Researcher: The target is a DUF433 domain-containing protein from Cyanobacteriota, possibly just one domain of it. Its site spans helices and loops, with both hydrophobic and charged side chains.

The target sequence is: MTLKDLERELLALNSHEKAQIIQFLVRSLSNVWQGIEKTSGVCGGDARIANTRIPVWSLVNYRRLGASDLQILQDFPQLNAEDLVNVWAYADNHPEEIDAAIKRNEDNDENEENVSETGFLN

The starting 68-residue minibinder is: SREFRRLALRIQITFARFLGSPPLDTKSPEVQRRSDAFIDGAIDRHAPPGLPPRERRKLRRFALRMRD

Here is the predicted structure of the unmutated complex.
Amino acid sequence: MTLKDLERELLALNSHEKAQIIQFLVRSLSNVWQGIEKTSGVCGGDARIANTRIPVWSLVNYRRLGASDLQILQDFPQLNAEDLVNVWAYADNHPEEIDAAIKRNEDNDENEENVSETGFLN
Amino acid sequence: SREFRRLALRIQITFARFLGSPPLDTKSPEVQRRSDAFIDGAIDRHAPPGLPPRERRKLRRFALRMRD
Repeated sequence: MTLKDLERELLALNSHEKAQIIQFLVRSLSNVWQGIEKTSGVCGGDARIANTRIPVWSLVNYRRLGASDLQILQDFPQLNAEDLVNVWAYADNHPEEIDAAIKRNEDNDENEENVSETGFLN
Repeated sequence: SREFRRLALRIQITFARFLGSPPLDTKSPEVQRRSDAFIDGAIDRHAPPGLPPRERRKLRRFALRMRD
């Protein structure tokens, strides 16, 4: 499809259809991922499943520790397969962001006396 | 340990879901009491028998980060 073909089709749209396309394009430019949100003040601004406080990095880390999609859905019954698809798609396209989030949360939790041992509470 | 870290994440993710469905005002004293009870119950349900108190506190602290 050429750019000229696309222009012709866009010009043929009525006002309602044009408004819908404008909204779609605005969403695509804002880097809004399907089912994933970032909000300052929620989970430190980390990417999360929309309408939840469940961060993408938490589920990625859980998977890396050996959980299958089936185990995740069994462990968290209010999640569905679409939620996991959205989480994996986001993570696959933002690997450095997710790795950094995992590392930040491990470093913060591992600052107890167990830097040289296995204990908690420093 | 890998099993302990997986347990910690399971509790954290379960707590994150509790806080966000419906969205709760995490600054409310009532919500803080309810969410404290929820975390303690989740640890009781998912942690192995005989978990040392020190490790229990680590699970709890890790989960509470979702309330910030």

What does the binder replacement L24A do?

Modeller: All structures and binding effects here come from computation, not experiment. With L24A, predicted affinity rises sharply, making this the working design. Leu24, in a binder loop, has no steady target contact, whereas Ala24 hydrogen-bonds through its backbone to target Arg53. Nearby, binder Pro22 gains contact with target Val42 and Thr52. The smaller side chain may let the loop settle closer.

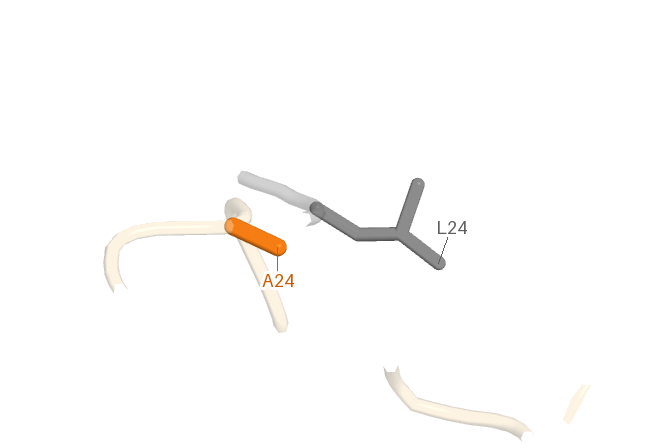
L24A, with the old side chain gray and the new one orange; target residues, blue in other close-ups, are too distant to draw. Throughout, dashed lines are the polar contacts of just the one model drawn; the text follows the consensus of the predictions, so the two can differ.

Researcher: What about I13V, in helix 1?

Modeller: The modelled interaction gets much weaker. Binder Ile13 rests against target Ile54, Ser58 and Phe76, but the valine design cannot be placed reliably. Valine is one carbon smaller and probably underfills this largely hydrophobic patch.

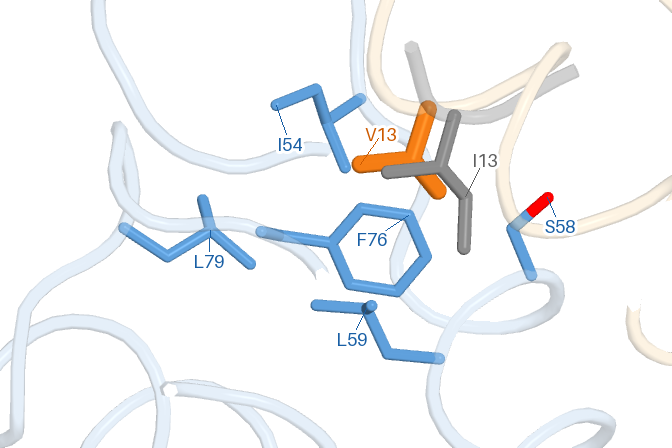
I13V beside target Ile54, Ser58, Leu59, Phe76 and Leu79.

Researcher: And R2D, I13M and R54F together?

Modeller: Predicted affinity falls steeply, and no dependable pose emerges. Besides changing Ile13, this removes binder Arg2, which touches target Leu65 and hydrogen-bonds to its backbone, and binder Arg54 in helix 3, which grazes target Glu113. The three effects cannot be separated.

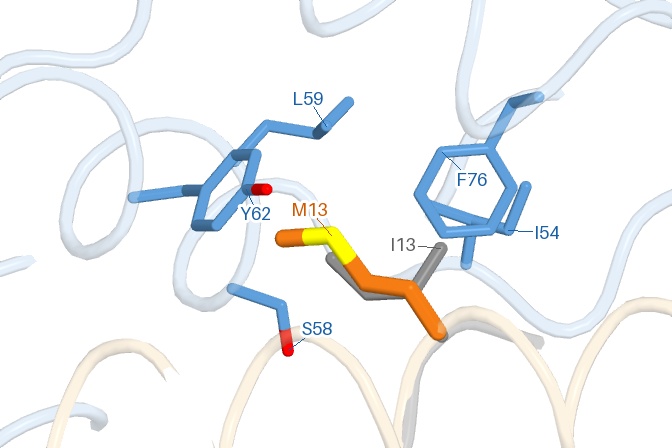
I13M with target Ile54, Ser58, Leu59, Tyr62 and Phe76.

Researcher: How does Q12A fare?

Modeller: It makes the modelled interaction far weaker. In helix 1, binder Gln12 lies against target Trp57 and hydrogen-bonds to Ser58. Alanine lacks both the reach and the amide, which may explain the loss, though this design's pose is uncertain.

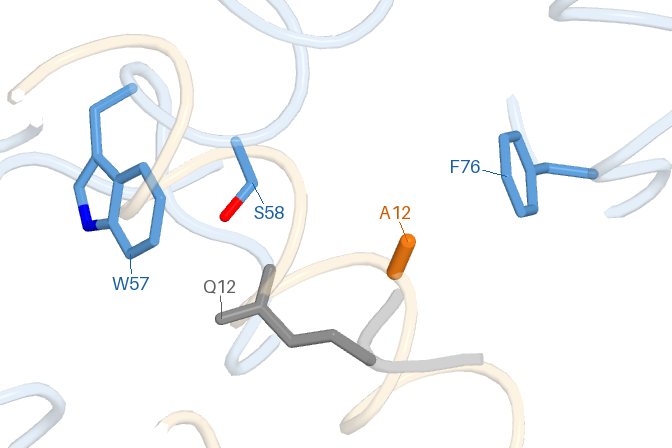
Q12A laid onto the earlier design's pose, with target Trp57, Ser58 and Phe76.

Researcher: What happens with R6K, A16K and R61K?

Modeller: There is a large fall in predicted affinity. Binder Arg6 contacts target Leu65 and Ala67 and hydrogen-bonds to Gln71; binder Ala16 sits against target Arg53 and Ile54; binder Arg61 brushes target Glu112. Lysine at 16 could crowd or repel that target arginine, but with three replacements and no trustworthy pose, this is conjecture.

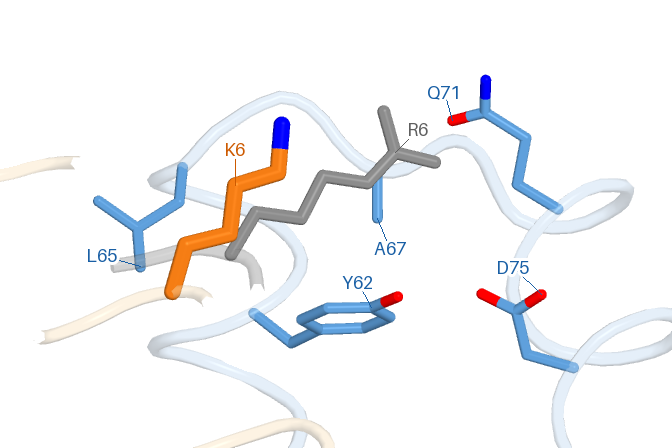
R6K near target Tyr62, Leu65, Ala67, Gln71 and Asp75.

Researcher: What is the effect of M66F, in helix 3?

Modeller: Predicted affinity falls heavily. Binder Met66 sits against target Pro55, whereas phenylalanine meets target Trp57 instead. Over in helix 1, binder Arg10 loses contact with target Tyr62. The rigid ring may not fit where flexible methionine does, nudging the binder out of position.

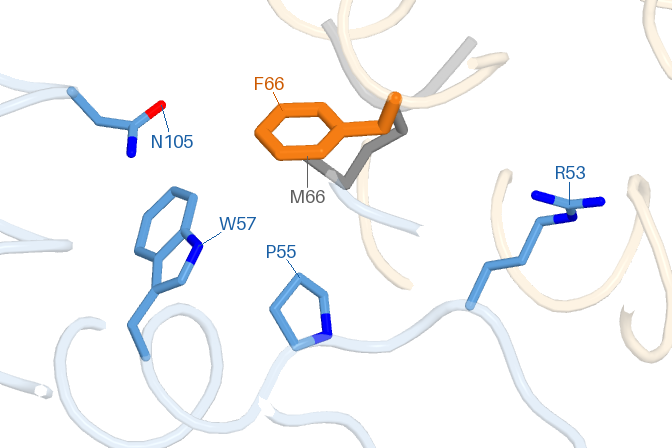
M66F with target Arg53, Pro55, Trp57 and Asn105.

Researcher: And R5M alone?

Modeller: The modelled interaction becomes much weaker. Binder Arg5, in helix 1, leans on target Leu65, while methionine leaves the binder's placement unresolved. Methionine should suit a leucine neighbour, so that contact does not explain the result.

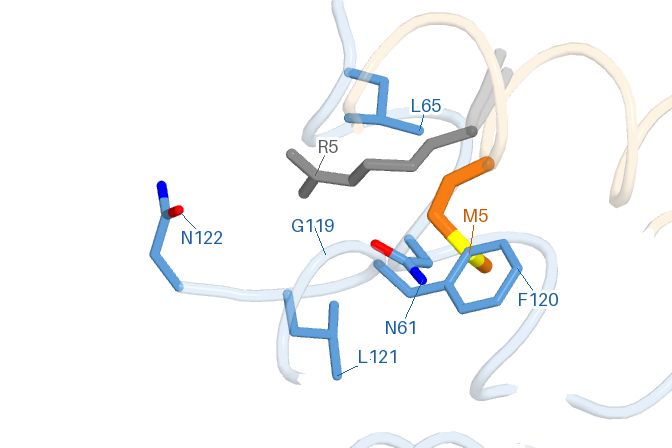
R5M laid onto the earlier design's pose, near target Asn61, Leu65 and Phe120.

Researcher: What does R17I do, further along that helix?

Modeller: Predicted affinity rises greatly, and R17I joins L24A in the working design. Binder Arg17 contacts only target Gln78, while Ile17 also reaches target Ile54 and Phe76. A branched hydrocarbon plausibly covers this hydrophobic surface better than a charged side chain. The backbone of binder Gly20 also gains a hydrogen bond to target Arg53.

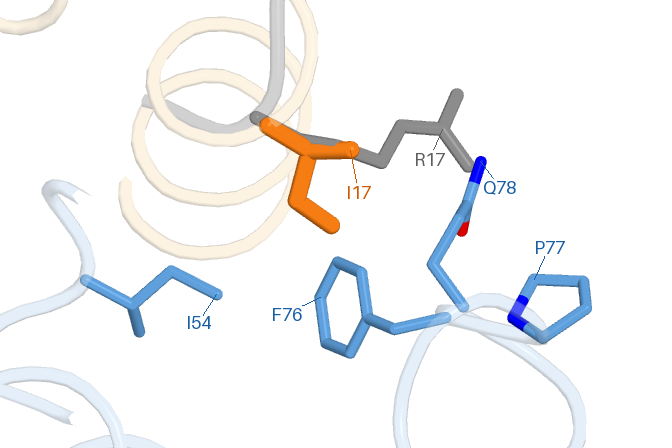
R17I with target Ile54, Phe76, Pro77 and Gln78.

Researcher: From there, how about R5K, I17N and R57M?

Modeller: The modelled interaction gets weaker, and the pose shifts. Binder Lys5 still meets target Leu65, and binder position 57 has no steady contact either way. Binder Asn17 keeps target Gln78 but loses Ile54 and Phe76, so lost hydrophobic packing is a likely contributor, though it is not isolated.

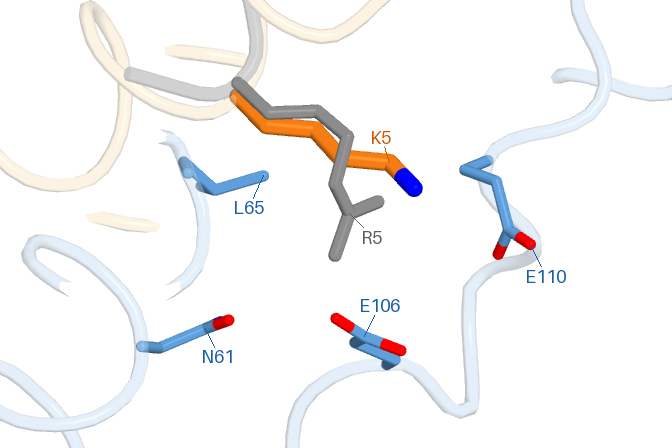
R5K near target Asn61, Leu65, Glu106 and Glu110.

Researcher: What comes of F4L, R10W and R56N?

Modeller: Predicted affinity falls a long way. Binder positions 4 and 56 make no steady contact before or after. Binder Arg10 lies against target Tyr62, Asp75 and Phe76, forming a salt bridge with the aspartate. Tryptophan keeps Asp75 and Phe76 as neighbours but loses Tyr62 and the bridge. Its bulk may be a poor substitute for charge, although the other replacements could matter.

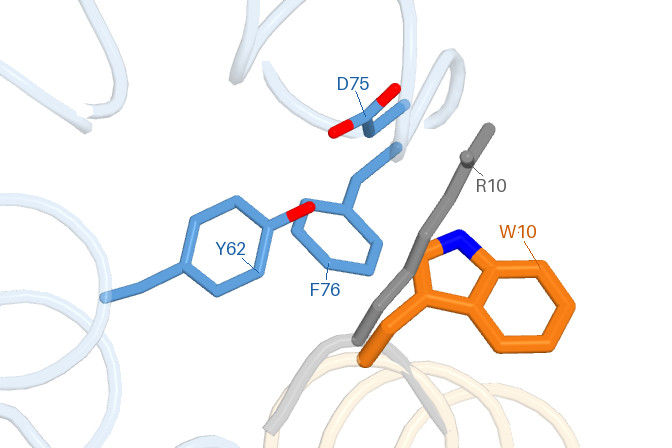
R10W beside target Tyr62, Asp75 and Phe76.

Researcher: And T14E, in helix 1?

Modeller: Predicted affinity is about level, so the working design stays. Binder Thr14 only grazes target Phe76, while glutamate rests against it, and binder Arg2 gains a hydrogen bond to target Arg64's backbone. These additions bring no evident benefit.

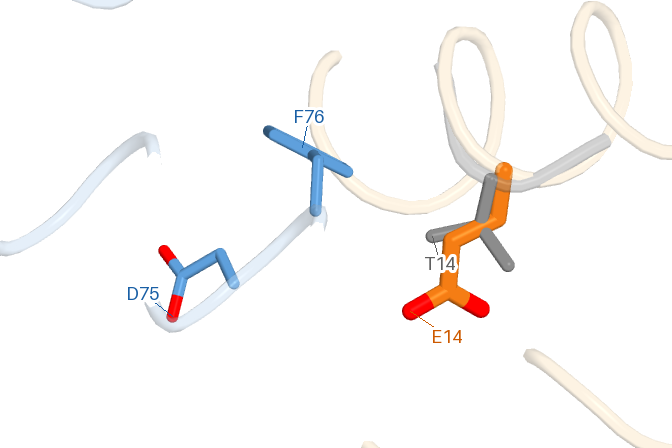
T14E with target Asp75 and Phe76.

Researcher: What about T14V?

Modeller: The modelled interaction is essentially unchanged, and threonine remains. Valine also makes fuller contact with target Phe76. Since charged and hydrophobic replacements fare alike, this position seems tolerant.

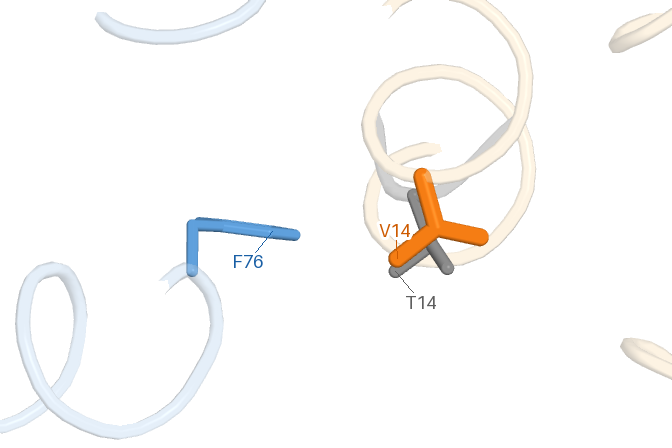
T14V beside target Phe76.

Researcher: How do R6K, L19K and R57H fare?

Modeller: Together they leave the modelled interaction far weaker. Binder Lys6 retains contact with target Tyr62, Leu65 and Ala67 but loses arginine's hydrogen bond to Gln71. Binder Lys19, like leucine, touches target Arg53, now bringing like charges together. Binder position 57 still lacks a steady contact. The lost bond and charge repulsion could both contribute.

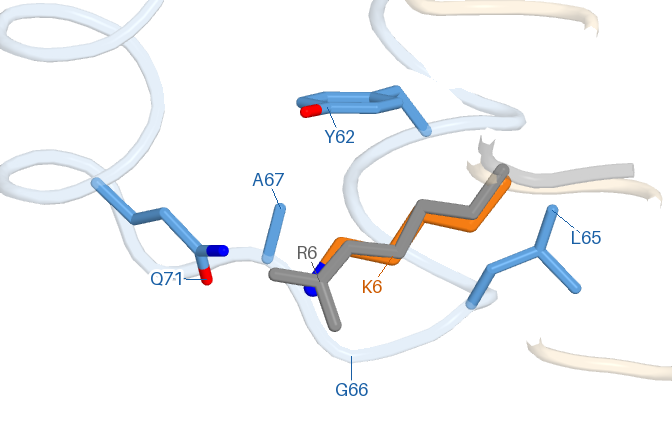
R6K with target Tyr62, Leu65, Gly66, Ala67 and Gln71.

Researcher: What about T14E, P23Q and F62Q?

Modeller: The modelled interaction gets stronger, and all three enter the working design. In helix 3, binder Phe62 contacts target Trp57, Phe120 and Leu121; glutamine instead hydrogen-bonds to target Asp109. Binder Glu14 rests on target Phe76, and loop position 23 only skims target Arg53 either way. Elsewhere, binder Ser21 takes over Gly20's backbone bond to that arginine, and binder Gln12 loses its bond to target Ser58. T14E alone is neutral, which points toward the other two or the combination. An amide at 62 may suit the target's acidic stretch.

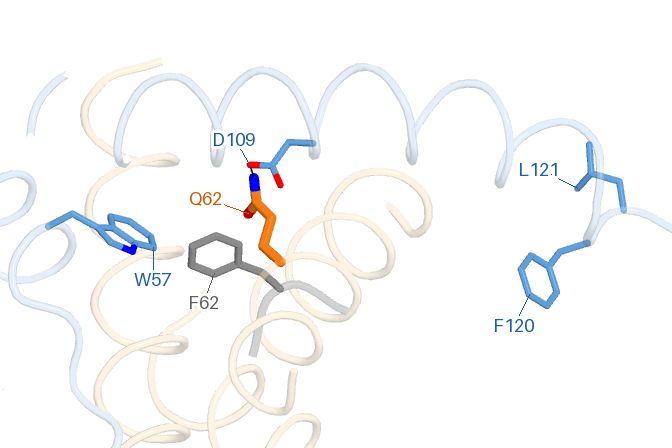
F62Q near target Trp57, Asp109, Phe120 and Leu121.

Researcher: And I13M, A16G and A24I on that design?

Modeller: Predicted affinity falls. Binder Met13 adds target Ile54 and Leu59 to isoleucine's contacts with Ser58, Tyr62 and Phe76. Binder Gly16 trades alanine's packing for a backbone-to-backbone hydrogen bond with target Arg53. Binder Ile24 keeps its backbone bond to that residue, but neighbouring Pro22 loses target Asn51 and Thr52. Glycine may loosen the helix, or isoleucine may displace the loop.

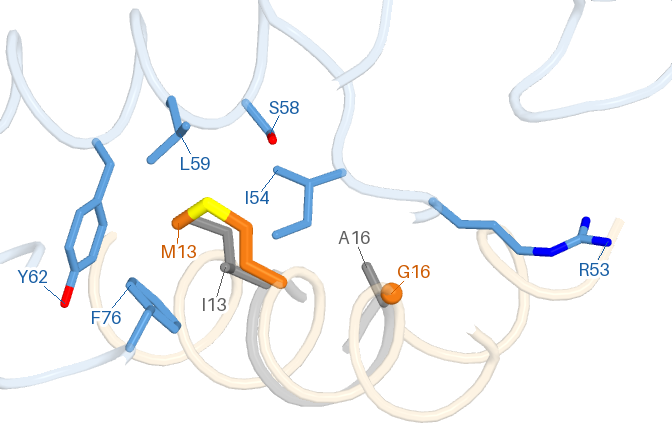
I13M and A16G with target Arg53, Ile54, Ser58, Leu59, Tyr62 and Phe76.

Researcher: What do R6Y, I13M and E14W do?

Modeller: They make the modelled interaction much weaker. Binder Tyr6 keeps target Tyr62 and adds Leu65, while binder Trp14 stays on target Phe76. Binder Met13 exchanges target Ser58 and Tyr62 for Ile54 and Leu59, and binder Arg10 loses its packing against target Asp75 and Phe76. Together, the new side chains may disturb how helix 1 sits.

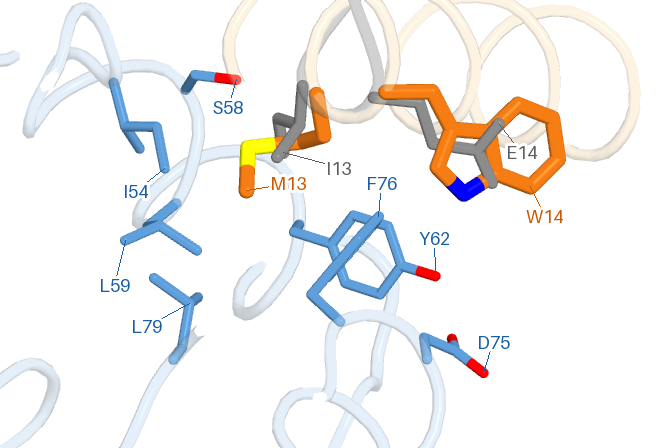
I13M and E14W with target Ile54, Ser58, Leu59, Tyr62, Asp75 and Phe76.

Researcher: Which design is best overall?

Modeller: The one carrying T14E, R17I, P23Q, L24A and F62Q. Its predicted affinity is far above the starting design's, and its interface is modelled with confidence.

Its sequence is: SREFRRLALRIQIEFAIFLGSPQADTKSPEVQRRSDAFIDGAIDRHAPPGLPPRERRKLRRQALRMRD

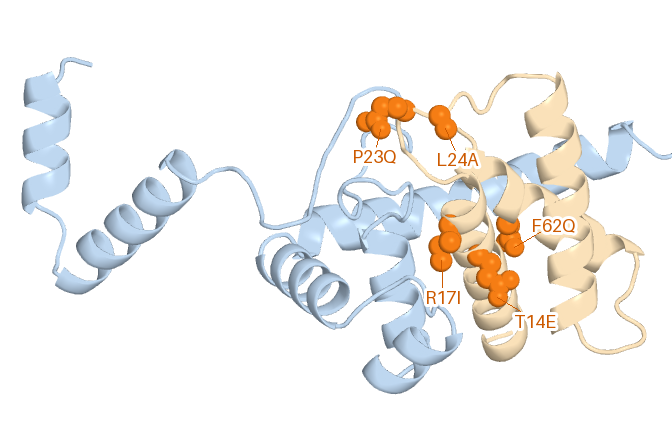
The whole final complex, with the target pale blue, the binder pale orange and side chains that differ from the start as orange spheres.

Researcher: What does this target want from a binder?

Modeller: The predictions favor a hydrophobic face on helix 1, where binder Leu9, Ile13, Ala16 and Ile17 cover the surface around target Ile54, Tyr62 and Phe76. Isoleucine has the clearest support, beating valine at 13 and arginine at 17. Around that face, they favor keeping binder Arg5, which in the best design forms a salt bridge with target Glu106, and probably binder Arg10, paired with target Asp75. Glutamine is preferred to alanine at 12, although its hydrogen bond appears dispensable.

In the binder's loop, they favor a small residue at 24, with the backbone hydrogen-bonding to target Arg53. Helix 3 offers Met66 to target Pro55, and its Arg54, Lys58, Arg61, Gln62 and Arg65 face the target's acidic helix, suggesting basic or polar side chains there, though none of those five is tested alone.

The predictions argue against methionine at 5 and phenylalanine at 66. Less certainly, since these appear only in combinations, they also discourage lysine at 6, 16 or 19, tryptophan at 10, methionine at 13 and asparagine at 17.